# Side-chain swaps in a nanobody against an Actinomycetes DUF3000 domain-containing protein

Target, the DUF3000 domain-containing protein: MPVDSEGDAFGRLILLHDPDGDDAWHGTLRLVAYIQADIDAALATDPLLPEVAWSWLVDALESRSEPFTALGGTVTSTSSVRYGDIAGPPRAHQLELRASWTAVTTDIRPHVEGFCEVLAYAAGLPPAGITQLEMRPGGSADKR

Starting nanobody (both chains numbered sequentially): EVQLVESGGGLVQAGGSLRLSCVASGIDSRLISMAWYRQPPGNERDWVATIFKDITAYADSVKGRFTVSRDNAKNTLYLQMNSLEPEDTATYYCWDFDNHIWGQGTLVTVSS

All structures and binding effects here are computed predictions that experiments would have to confirm.

## T50L and D98V

The variant carrying T50L and D98V ranked far worse than the starting nanobody, which remained the current lead. Binder T50, in CDR2, had hydrogen-bonded to target D46 and rested against D46 and L48. Binder D98, in CDR3, had hydrogen-bonded to target W56. Neither new side chain could form such bonds, but no reliable pose emerged to show which loss mattered.

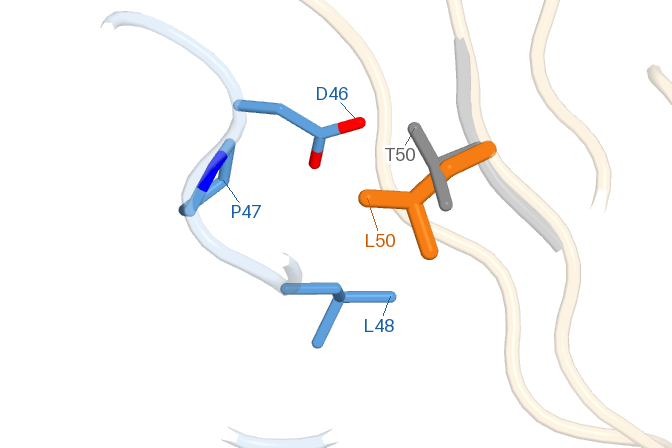
T50L overlaid on the earlier pose near target D46, P47 and L48, with the old side chain gray, the new one orange and target residues blue. Each close-up shows one of several predicted models, with close polar atoms joined by dashes; the discussion ignores those that don't recur across predictions.

## T50V and I55L

Combining T50V and I55L in CDR2 was expected to reduce affinity sharply, and both were dropped. Binder I55 had contacted target L48, but the variant could not be placed with confidence. Valine has nearly the shape of threonine without the hydroxyl, so losing the bond to target D46 was a plausible cause, although I55L may have contributed.

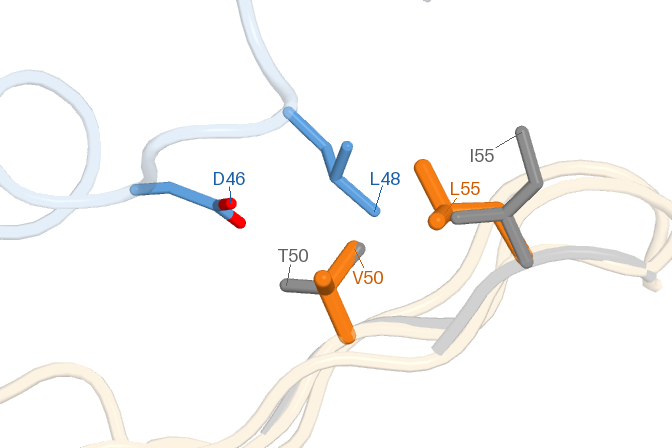
T50V and I55L overlaid on the earlier pose beside target D46 and L48.

## S33Q and A35Y

With S33Q and A35Y in CDR1, the nanobody was predicted to bind far more weakly, leaving the current lead unchanged. Binder S33 had sat against target V52, while binder A35 had only grazed target D46. Both replacements were larger and may have crowded the interface, though the pose was too uncertain to tell.

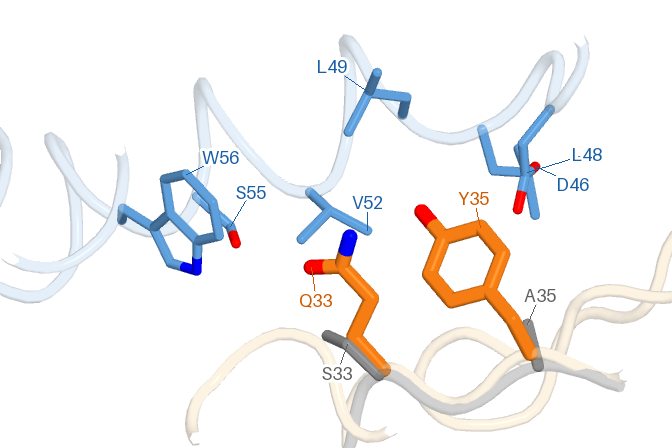
S33Q and A35Y overlaid on the earlier pose near target D46, L49 and V52.

## F52N and F97I

The F52N and F97I variant ranked worse and was set aside. In CDR2, binder F52 had covered target E51, V52 and S55; in CDR3, binder F97 had lain against target L43, L49 and V52. Each replacement reached only V52. The pose shifted, and binder Y37 lost its hydrogen bond to target D46. The smaller side chains probably buried less of this helical surface.

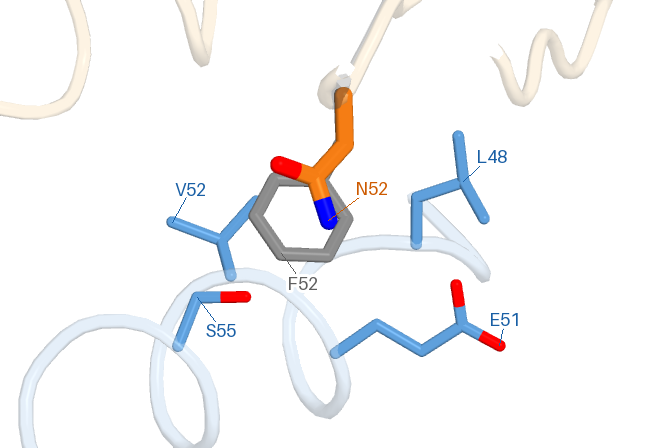
F52N near target E51, V52 and S55, with the old binder overlaid on the new pose.

## F52H and D98Y

Together, F52H and D98Y were expected to enhance affinity, and this variant became the current lead. In a shifted pose, binder H52 kept contact with target E51 and V52 and hydrogen-bonded to S55. Binder Y98 traded the aspartate's bond to target W56 for packing against W56 and Y121 and a hydrogen bond to D59. Both sites seemed to suit a ring with a polar group, though neither swap could be credited alone.

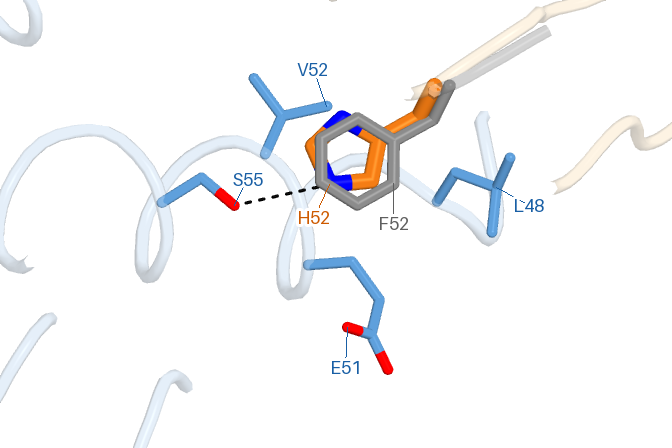
F52H beside target E51, V52 and S55.

## S33A and I55R

Adding S33A and I55R gave a variant that ranked better and took over as the current lead. Binder A33 touched target V52, as serine had. Binder R55 preserved the contact with target L48 and added a salt bridge to E51, a fitting use of arginine's long stem and charged tip. As the pose moved, binder R45 paired with target D40, and binder H52 hydrogen-bonded to target E51. Better matching of these acidic residues may explain the pair's gain.

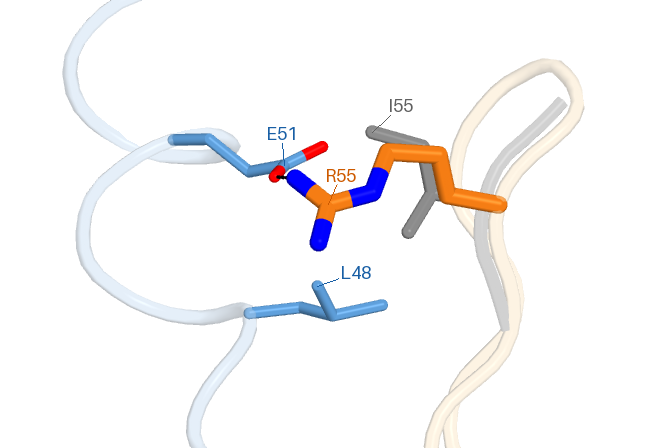
I55R near target L48 and E51, with the old binder overlaid on the new pose.

## Y98L

On its own, Y98L ranked far worse, so tyrosine stayed. Leucine still met target Y121 but lost both the W56 packing and the D59 hydrogen bond. The binder also shifted, breaking the salt bridge from its R45 to target D40. This single swap suggested that a hydrophobic side chain alone could not replace tyrosine's ring and hydroxyl.

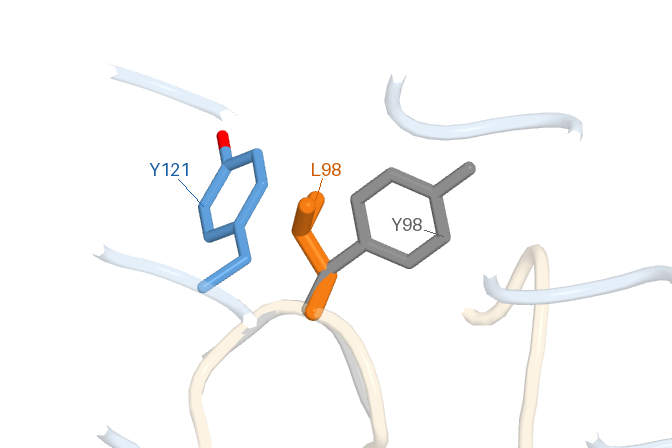
Y98L near target Y121, with the old binder overlaid on the new pose.

## A57L and Y98N

The variant with A57L and Y98N was predicted to bind more weakly and was not kept. In CDR2, binder L57 touched target P47 and L48 just as alanine had. Binder N98 hydrogen-bonded to target W56 and contacted Y121, but no longer bonded to D59. In the altered pose, binder K53 gained a salt bridge to target D59 while binder R45 lost its own to target D40. The new polar contacts apparently did not offset the losses.

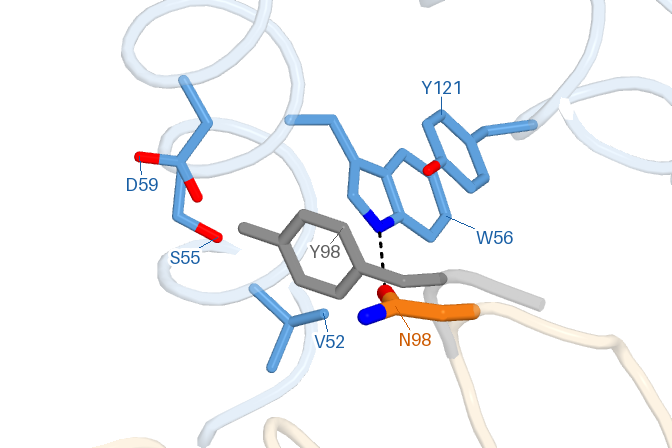
Y98N among target W56, D59 and Y121.

## Y98H

The single swap Y98H was expected to reduce affinity, and the current lead stood. Histidine retained packing against target W56 and Y121, but the pose moved and the D59 hydrogen bond disappeared. The penalty was smaller than with leucine, suggesting that a ring supplied part of tyrosine's value and reaching the aspartate supplied more.

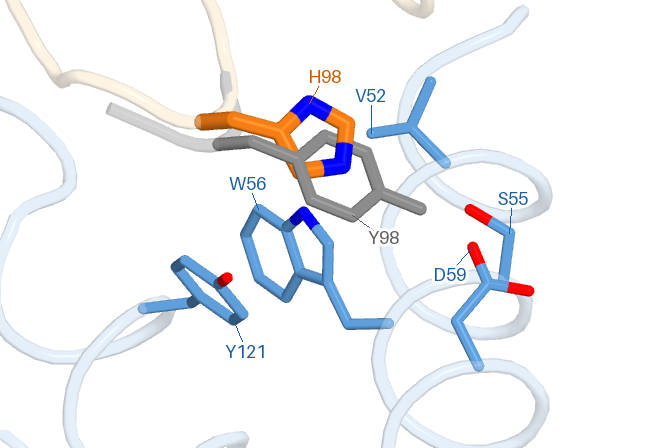
Y98H beside target W56, D59 and Y121.

## T50R and Y98F

Pairing T50R with Y98F produced a variant that ranked far worse and was discarded. No dependable pose was obtained. Arginine could in principle pair with target D46, but may have been too long for threonine's place. Phenylalanine, meanwhile, lacked the hydroxyl that had bonded to target D59, so either swap could have been responsible.

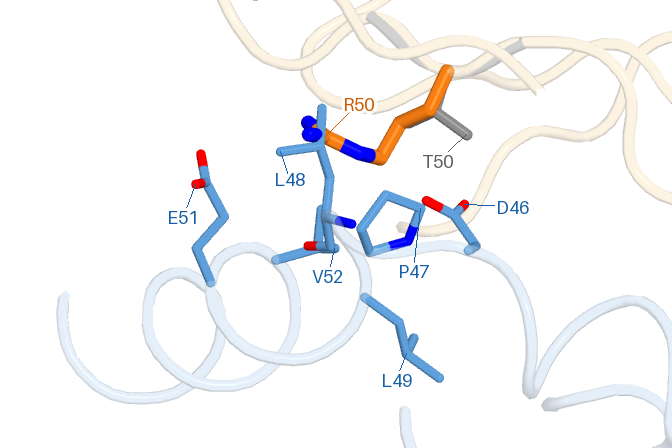
T50R overlaid on the earlier pose near target D46, L48 and E51.

## I32F

The CDR1 swap I32F left predicted binding about the same and was not adopted. Both side chains only brushed target D59, so the added ring probably found little surface to bury.

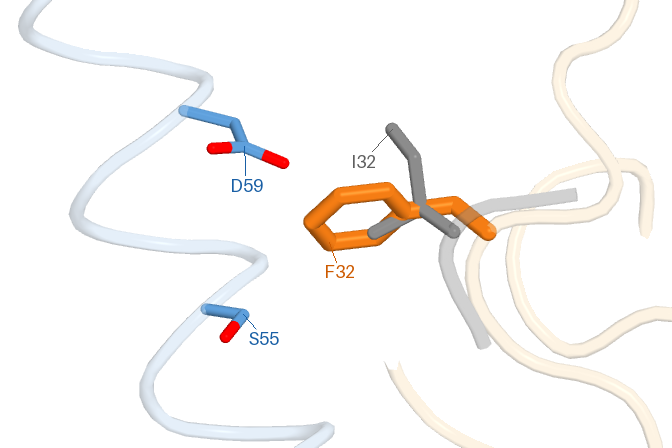
I32F near target S55 and D59.

## T50Y and F97W

A large drop in affinity was predicted for T50Y with F97W, and neither was carried forward. Binder T50 had bonded to target D46, while binder F97 had nestled among target L43, L49, V52 and W56. Larger side chains may have overfilled either site, but the variant had no trustworthy pose in which to check this.

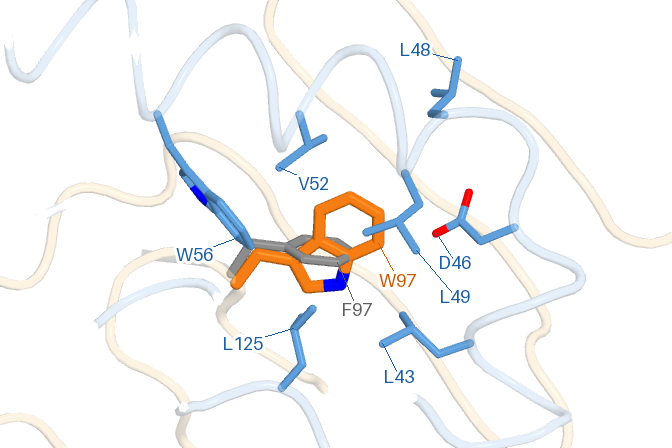
F97W overlaid on the earlier pose among target L43, L49, V52 and W56.

## H100L

With H100L in CDR3, the nanobody was predicted to bind more tightly and became the current lead. Leucine gave up histidine's hydrogen bond to the backbone of target Y121 while still lying against Y121 and G124. The pose adjusted, and the backbone of binder F97 gained a hydrogen bond to target W56. Nonpolar packing seemed sufficient here, and may have let the loop settle more favorably.

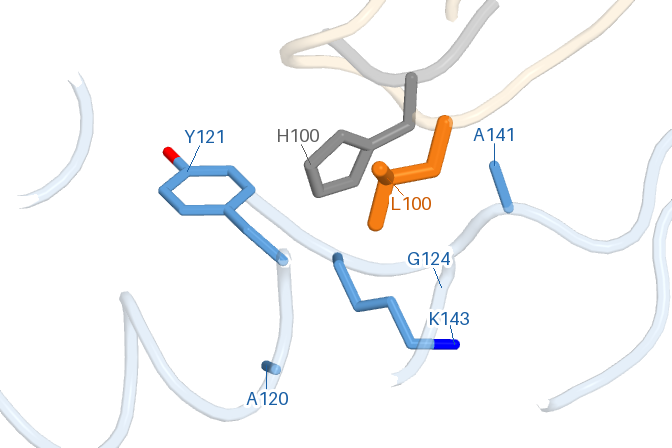
H100L beside target A120, Y121 and G124.

## I101M

The I101M variant ranked about level with the current lead, which was retained. Binder I101, in CDR3, had made no consistent contact, and methionine merely skimmed target G138 and G139. Such glancing contact presumably added little.

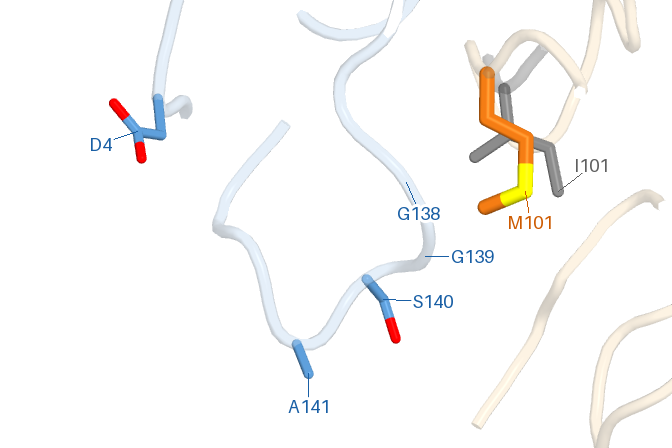
I101M near target G138 and G139.

## T50N and N99I

Swapping in T50N and N99I was expected to reduce affinity, so both were left behind. Binder N50 kept the hydrogen bond to target D46 and the contact with L48, but no longer packed against D46. Binder position 99, in CDR3, had no stable contact before or after. The pose shifted: binder Y37 gained a bond to target D46, but binder H52 lost its contacts with target V52 and S55, and binder R45 lost its salt bridge. Threonine's shape may therefore have mattered too, although an indirect effect of N99I could not be excluded.

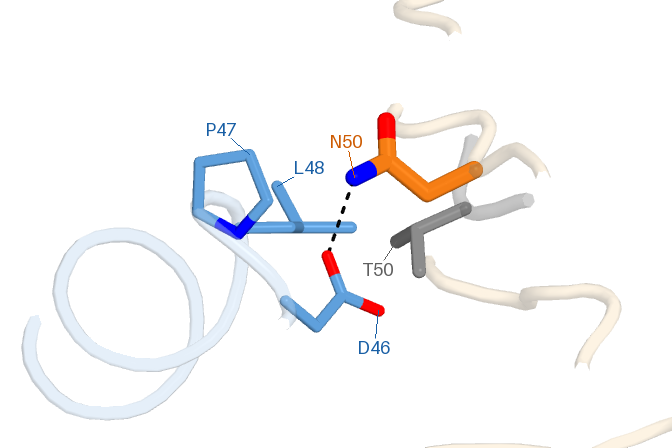
T50N beside target D46, P47 and L48.

## R55Y and Y98L

The R55Y and Y98L variant ranked far worse and did not replace the current lead. Binder Y55 touched target L48 but lost the salt bridge to E51. Binder L98 reached only target Y121, giving up tyrosine's contacts with W56, D59 and the S55 backbone. Binder H52 and F97 each lost a hydrogen bond as well. Since Y98L alone had already been very costly, the share due to R55Y remained unclear.

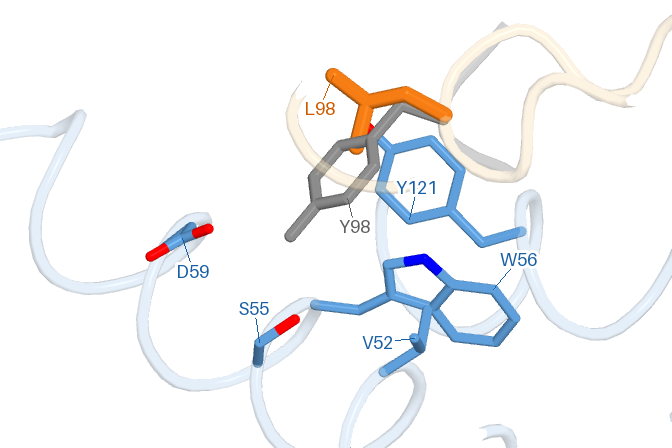
Y98L among target S55, W56, D59 and Y121.

## The design with S33A, F52H, I55R, D98Y and H100L

The best design overall carried these five swaps. It ranked far better than the starting nanobody, and its interface was predicted with confidence.

Final sequence: EVQLVESGGGLVQAGGSLRLSCVASGIDSRLIAMAWYRQPPGNERDWVATIHKDRTAYADSVKGRFTVSRDNAKNTLYLQMNSLEPEDTATYYCWDFYNLIWGQGTLVTVSS

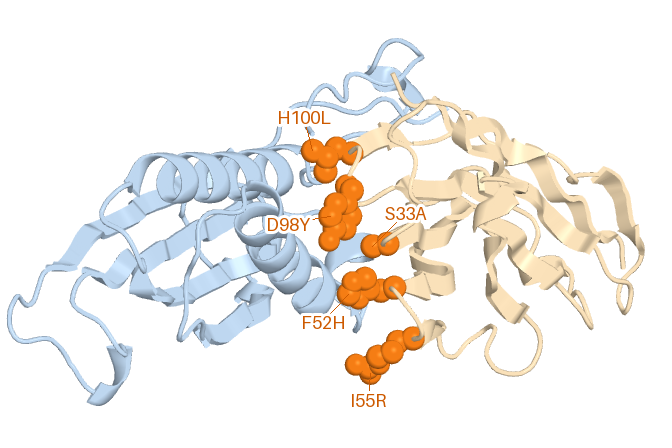
The final complex, with the target pale blue, the binder pale orange and side chains that differ from the start as orange spheres.

## What this target wants from a binder

The predictions favored a binder that covered the target's hydrophobic helical surface while pairing with the acidic residues around it. Binder F97 lay against target L43, L49, V52 and L125, and the small binder A33 also met target V52. Binder Y98 combined a ring for target W56 and Y121 with a hydrogen bond to D59, while nonpolar binder L100 suited target Y121 and G124. The preferences at positions 98 and 100 had the clearest support, coming from single swaps.

Paired swaps suggested a compact hydrogen-bond donor, threonine, at binder position 50 for target D46, a polar ring at 52 for target E51 and S55, and a long positive side chain at 55 for target E51. The binder's framework also took part, with Y37 against target A42 and L43, R45 paired with target D40, and W47 bonded to target D46.

The predictions argued against replacing binder Y98 or T50, as every such variant ranked lower. Variants that resized binder F97 or added bulk at positions 33 and 35 also fared poorly, while the swaps at peripheral positions 32 and 101 made little difference.